Scientist: The target is a CheW-like domain-containing protein from Bacillota, possibly just one domain of it.

Target sequence: MGNQVVIFGLGQEEYGMPIEIVREITRLGDIRPIPKAPDCVKGLINLRGSAIPLIDLHVRFGVEKNRTIAKDAEATKEDFALITEVNGELVGFAVDQVREVRILDNIAPPPPLVTAPFIGGIVNLPDRIIMVLVPDRILAKDELEGIAKLV

Starting nanobody, numbered sequentially along the chain: QVQLVESGGGLVQAGGSLRLSCAVSGRTSAVKLLGWFRQAPGKEREFVAGIKTFKDKTYVADSAKGRFTISRDNAKNSVYLQMDSLKPEDTALYYCAATLDWGGDDVSDPSNYDYWGQGTQVTVSS

Backbone model:
């Protein structure tokens, strides 16, 4: 695993997705709902003719969406997905914002209070903390295979 | 703010080649999507090729596939359009365009680009 990540926002927190598994970053268009899909599956997106399952990381991680309550709040708009390849399957992860691509130095182990298995490390920066993800622990292999069959 | 300056246009015989350049200045590290568009007289501006700066993923219009190649040199803040096997119907004013947004999957839509160059003329004679 390299130390370069795509930094994205989810709720009030920032996460790093290892760049190796991110195939592209795309603005979300129409999302086709799947009846009776797992709660974390927002639906399908069409990426140049390919149907790709879209995962709502708020649901998967159990975090609230970062919402701006303004006069004209566009809070339902999920603007971007990270299109990833995990264990041979293409999966999109819907995120609140894509911040930057960055090389992270000195990735430390997560502190004891951080028990989520998909957090593999943290990086303390002067004004922010980045939680570095372990991609194959975000969805278990049997979950990913089940989601792939919905396509 | 981003400024775009095209160069490399000119007159070329059918079957020939031409390399267009677009010099990018200003907030160059913030650019997420660069594109080449063209406009012939009396026609709508059409997409030719694009490149997302994330992993240099490229896109080429069907009319140009196999003939045109987009690339960039990040050190020189430049994007290039290599045009081979040119045809008279490729005659147009070619524009470089950019956006600071991550962009969508429709890189061919001119409305997704916030910054535009002045254009460089390509004329292909039979």
């Amino acid at each position: 695993m390299g130390n370069q990540v795509v930094i994205f926002g989810l709720g009030q927190e920032e996460y790093g997705m290892p760049i190796e598994i991110v195939r592209e970053i795309t603005r979300l268009g129409d999302i086709r709902p799947i009846p009776k899909a797992p709660d974390c599956v927002k639906g399908l997106i069409n990426l140049r003719g390919s149907a790709i399952p879209l995962i709502d990381l708020h649901v998967r991680f159990g975090v609230e969406k970062n919402r701006t309550i303004a006069k004209d709040a566009e809070a339902t708009k999920e603007d971007f997905a990270l299109i990833t390849e995990v264990n041979g399957e293409l999966v999109g992860f819907a995120v609140d914002q894509v911040r930057e691509v960055r090389i992270l130095d000195n990735i430390a182990p997560p502190p004891p209070l951080v028990t989520a298995p998909f957090i593999g490390g943290i990086v303390n920066l002067p004004d922010r903390i980045i939680m570095v993800l372990v991609p194959d622990r975000i969805l278990a292999k049997d979950e990913l295979e089940g989601i792939a069959k919905l396509v | 703010q981003v400024q775009l300056v095209e160069s490399g246009g000119g007159l070329v015989q059918a079957g020939g080649s031409l390399r267009l350049s677009c010099a990018v200045s200003g907030r160059t590290s913030a650019v997420k999507l660069l594109g080449w568009f063209r406009q012939a007289p009396g026609k709508e501006r059409e997409f030719v090729a694009g490149i997302k700066t994330f992993k240099d993923k490229t896109y080429v219009a069907d009319s140009a596939k196999g003939r045109f190649t987009i690339s960039r040199d990040n050190a020189k803040n430049s994007v290039y359009l290599q045009m081979d096997s040119l045809k008279p119907e490729d005659t147009a004013l070619y524009y470089c365009a950019a956006t600071l947004d991550w962009g969508g999957d429709d890189v061919s839509d001119p409305s997704n680009y916030d910054y535009w160059g002045q254009g460089t003329q390509v004329t292909v004679s039979s």

Where is the site?

Colleague: Mostly on strands, covering target Ile19 to Arg27 and Val98 to Arg102, with Val6 and Phe80 nearby. All structures and effects here are predicted, with no binding measurements behind them.

Scientist: What is your best estimate for F54R, in the binder's CDR2?

Colleague: It weakens binding, by this estimate. Phe54 rests against target Val6, Ile19, Val22, Glu24, Ile25 and Val101, while the mutant has no reliable pose. That largely hydrophobic patch probably disfavors a charge.

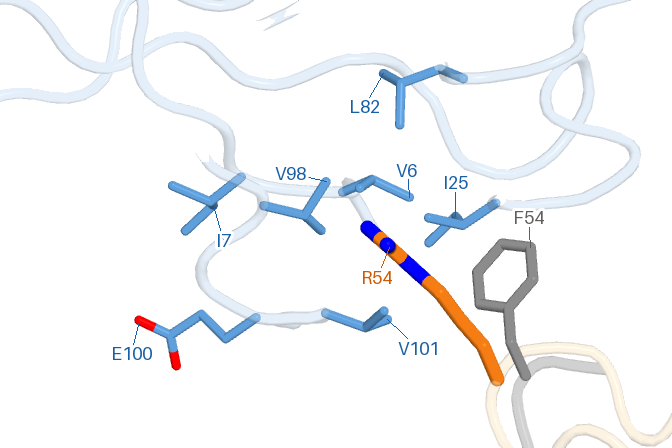
F54R overlaid on the earlier pose near target Val6, Ile25 and Val101, with the old side chain gray, the new orange and target residues blue. Each close-up shows one of several predicted models, with close polar atoms joined by dashes; a bond that most other predictions lack is treated as absent in the text.

Scientist: Do A30S in CDR1 and F54L together weaken the interaction?

Colleague: No, it is predicted to tighten, making this the running best. Ser30 hydrogen-bonds to the target's Arg99 backbone, where Ala30 had no steady contact. Leu54 keeps Ile19, Val22, Glu24 and Ile25 but gives up Val6 and Val101.

The pose also shifts. Binder Ser29 gains hydrogen bonds to target Glu100 and the Val101 backbone, and binder Trp102 reaches Val101. Binder Lys52 loses its bond to the Ile25 backbone, Lys55 its packing against Ile19, and Tyr59 its contact with Arg48. Neither change can take sole credit.

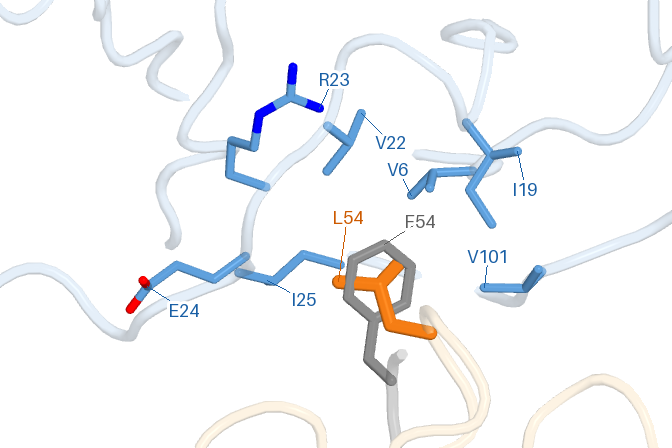
F54L beside target Ile19, Val22, Glu24 and Ile25.

Scientist: Does V107P, in CDR3, weaken binding?

Colleague: Yes, greatly, in the prediction. Binder Val107 has no lasting target contact, yet the mutant cannot be placed with confidence. Proline may distort the loop carrying Trp102.

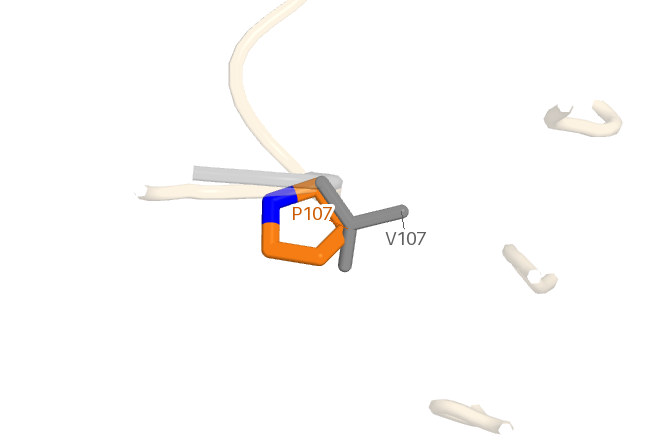
V107P overlaid on the earlier pose, with no target residue close enough to draw.

Scientist: Would you expect K57R, in CDR2, to strengthen, weaken or preserve binding?

Colleague: I expect it to weaken binding. Lys57 makes no steady contact in the running best, and arginine leaves the pose uncertain despite keeping the charge. The contacts don't explain this.

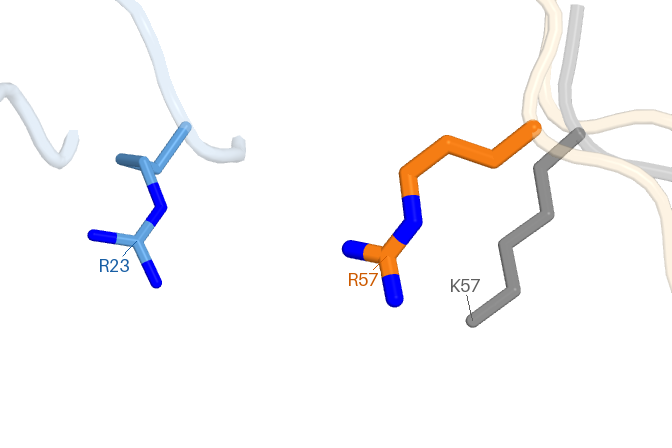
K57R near target Arg23.

Scientist: Does K32A, in CDR1, loosen the interaction?

Colleague: No, the computed interaction tightens greatly, and this mutant becomes the running best. Lys32 only grazes target Ile25, and Ala32 has no steady contact. No new bond at this position explains the gain, but removing a long, charged side chain beside a hydrophobic residue may help.

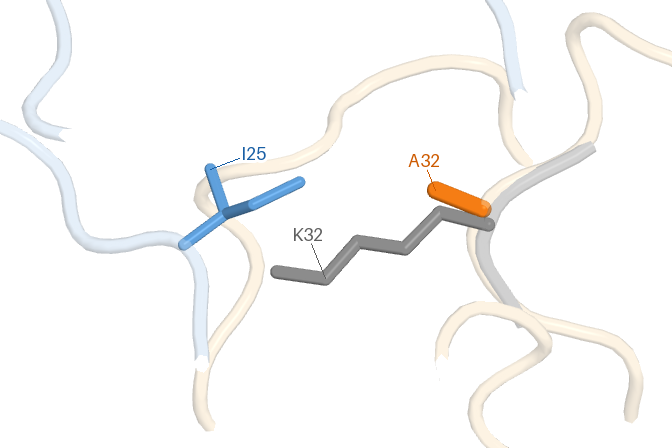
K32A near target Ile25.

Scientist: Does S29E with L54E weaken binding?

Colleague: Yes, the predicted loss is large. Binder Ser29 hydrogen-bonds to target Glu100 and Val101, and Leu54 covers the hydrophobic patch, but with two glutamates no dependable pose emerges. Glu29 could repel target Glu100, while Glu54 would bring charge to the patch, beside Glu24. Either could be responsible.

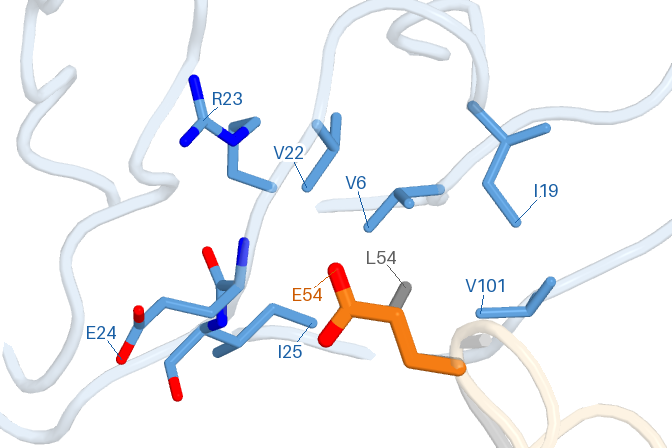
L54E overlaid on the earlier pose near target Ile19, Val22, Glu24 and Ile25.

Scientist: What is your estimate for S29P?

Colleague: Much weaker binding, by this estimate. Pro29 still touches target Glu100, but loses both of serine's hydrogen bonds and its contact with Arg102. Binder Ser30 also loses its bond to Arg99. Proline has neither a hydroxyl nor a backbone NH, so it probably cannot pair with this strand as serine does.

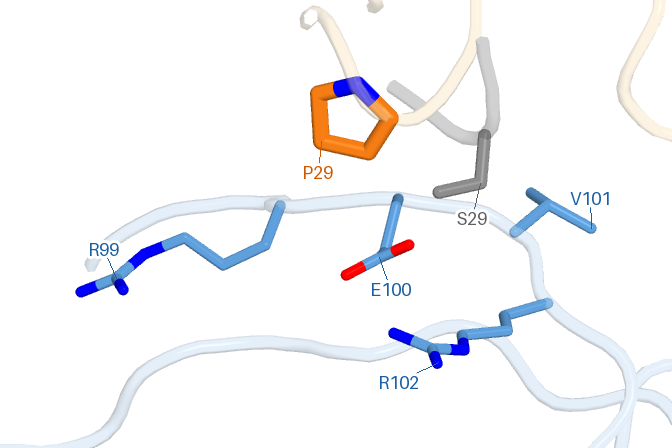
S29P beside target Arg99, Glu100, Val101 and Arg102.

Scientist: Does L54K with G103Q, in CDR3, weaken the interaction?

Colleague: Yes, it weakens sharply in the model. Leu54's packing and Gly103's light contact with target Arg27 and Phe80 give way to an unresolved pose. Charge at the hydrophobic patch is a plausible cause, though glutamine may contribute.

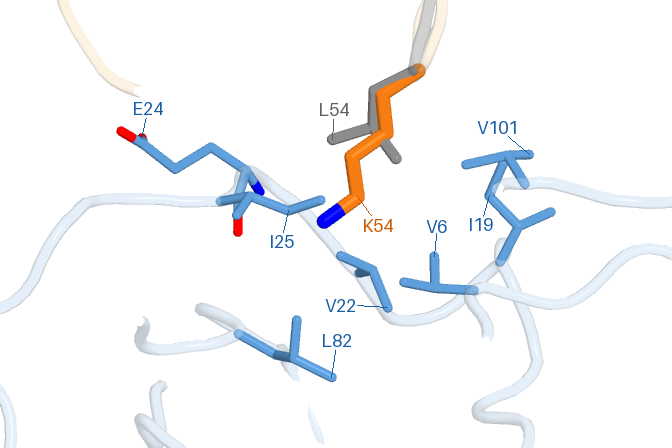
L54K overlaid on the earlier pose near target Ile19, Val22 and Ile25.

Scientist: Does K55N in CDR2, with T99S in CDR3, weaken binding?

Colleague: No, predicted binding looks about the same, so the running best stays. Lys55 hydrogen-bonds to the backbone of target Ile19 and Val22, whereas Asn55 bonds to that of Arg23. One backbone partner may substitute for another. Binder position 99 makes no steady contact as threonine or serine.

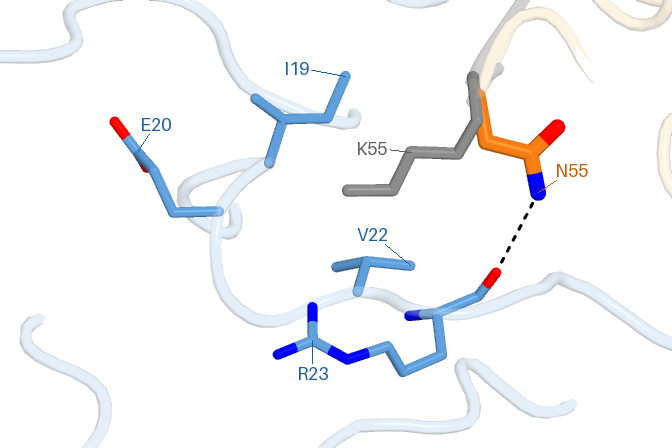
K55N beside target Ile19, Val22 and Arg23.

Scientist: How would you expect G103H to affect binding?

Colleague: It weakens it, by this estimate. His103 lies against target Arg27 and hydrogen-bonds to it, where glycine merely brushes Arg27 and Phe80. The added contacts don't account for a loss, but the loop may need glycine's backbone freedom.

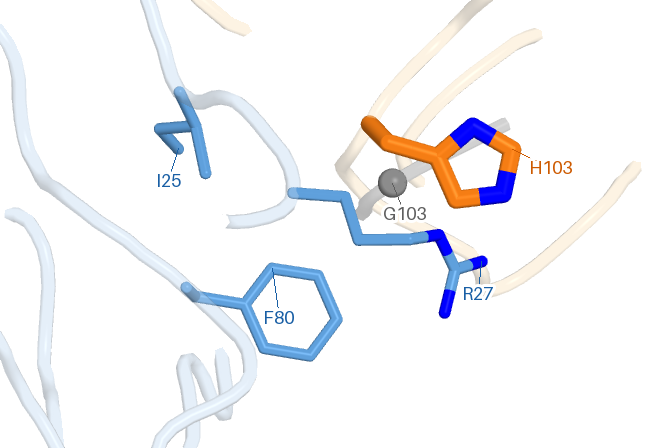
G103H near target Ile25, Arg27 and Phe80.

Scientist: Does K55R weaken the interaction?

Colleague: No, the modelled interaction is essentially unaffected, and Lys55 stays. Arginine keeps the hydrogen bonds to the target's Ile19 and Val22 backbone. It also leans against Arg23, bringing like charges close, which may offset the extra packing.

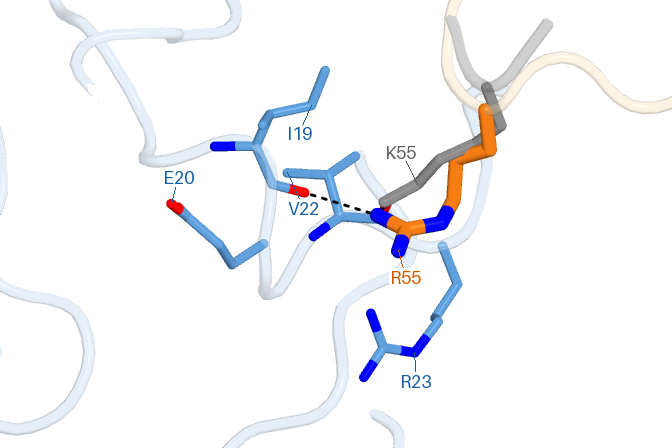
K55R beside target Ile19, Val22 and Arg23.

Scientist: Does S29A with G103T weaken binding?

Colleague: Yes, it is predicted to. Ala29 keeps the backbone bond to target Val101 and still touches Glu100, but loses the Glu100 hydrogen bond and the Arg102 contact. Thr103 reaches further than glycine, meeting Ile25, Thr26, Arg27 and Phe80 and hydrogen-bonding to Arg27. The cost could come from losing the hydroxyl, the glycine or both.

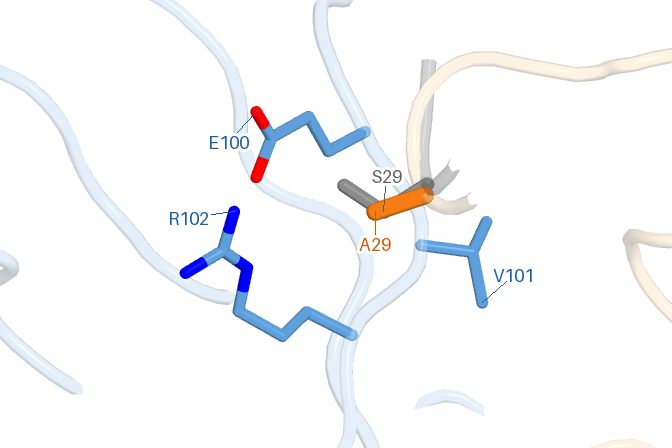
S29A beside target Glu100, Val101 and Arg102.

Scientist: What is your best estimate for S30W with G103R?

Colleague: Far weaker binding, by this estimate. Ser30's bond to the target's Arg99 backbone and Gly103's slight contacts give way to no convincing pose. Tryptophan may crowd the strand, and Arg103 may repel target Arg27, but their effects can't be separated.

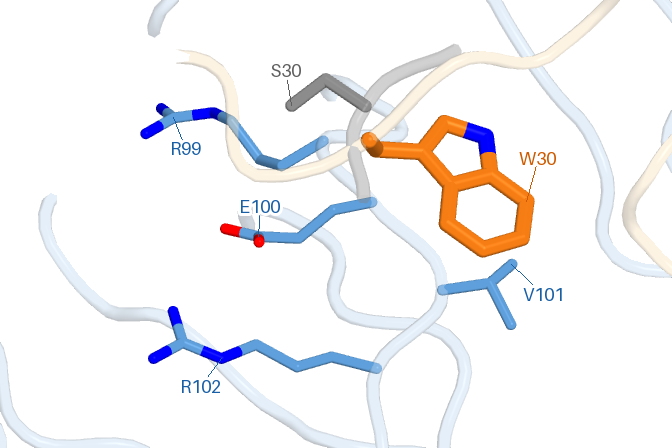
S30W overlaid on the earlier pose near target Arg99, Glu100 and Val101.

Scientist: Does G103D weaken the interaction?

Colleague: Yes, the computed interaction weakens greatly. Asp103 turns glycine's passing contact with target Arg27 into packing and a salt bridge. Since even a complementary charge fares badly, I infer that glycine's flexibility or small size matters more than bonding to Arg27 from here.

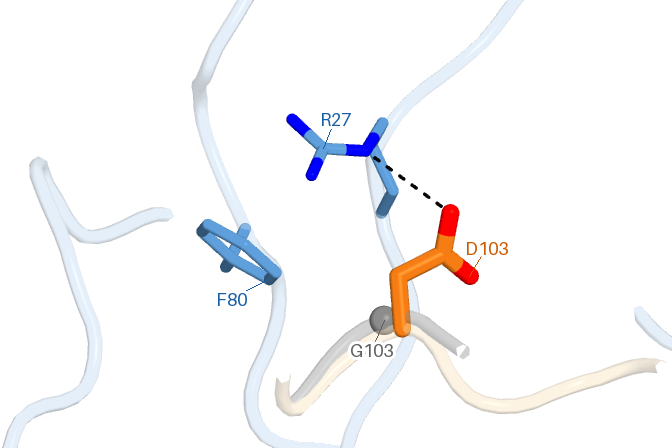
G103D near target Arg27 and Phe80.

Scientist: Does L54R weaken binding?

Colleague: Yes, by a large predicted margin. Leucine's contacts with target Ile19, Val22, Glu24 and Ile25 give way to an unreliable pose. As with F54R, this lone change suggests the patch wants a nonpolar partner, despite the acidic Glu24.

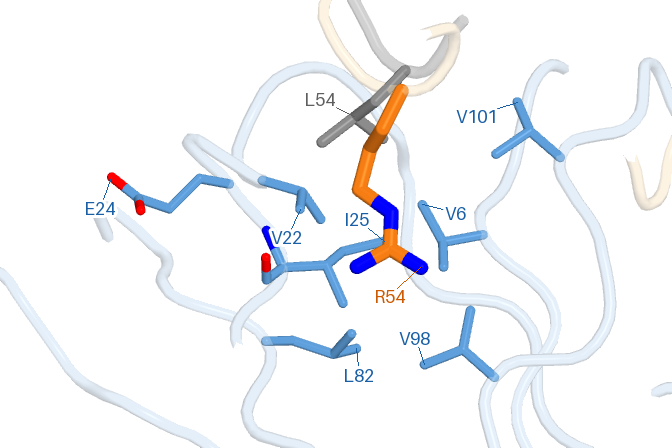
L54R overlaid on the earlier pose near target Val22, Glu24, Ile25 and Val101.

Scientist: Which design is best overall?

Colleague: The one carrying A30S, K32A and F54L. Its predicted binding is far better than the starting design's, and its modelled interface is confident.

Final sequence: QVQLVESGGGLVQAGGSLRLSCAVSGRTSSVALLGWFRQAPGKEREFVAGIKTLKDKTYVADSAKGRFTISRDNAKNSVYLQMDSLKPEDTALYYCAATLDWGGDDVSDPSNYDYWGQGTQVTVSS

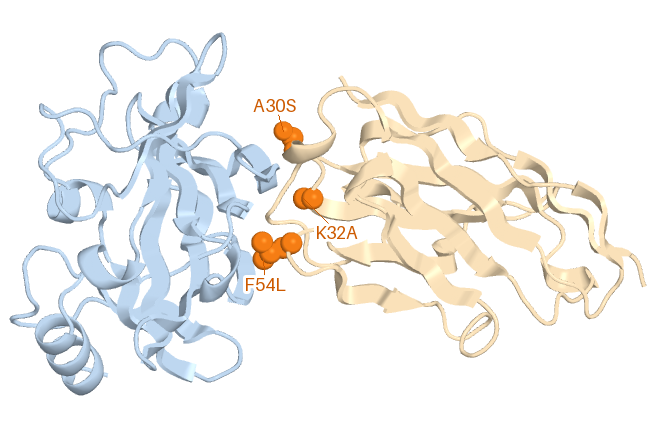
The whole final complex, with the target pale blue, the binder pale orange and side chains that differ from the start as orange spheres.

Scientist: So what does this target want from a binder?

Colleague: The predictions favor hydrophobic contact supported by backbone hydrogen bonds. Binder Leu54 covers target Ile19, Val22 and Ile25, while Trp102 lies against Ile25, Val98, Glu100 and Val101. Small, polar Ser29 and Ser30 bond along the target strand from Arg99 to Val101. Position 55 suits a hydrogen-bond donor that reaches the target backbone, with lysine, arginine and asparagine faring similarly. Binder Asp101 forms a salt bridge with target Arg27, though no mutant probes it or Trp102.

The predictions also favor alanine over lysine at binder position 32, and keeping Gly103. They argue against charge at 54, proline at 29 or 107, arginine at 57, and adding a side chain at 103, even one that bonds to Arg27.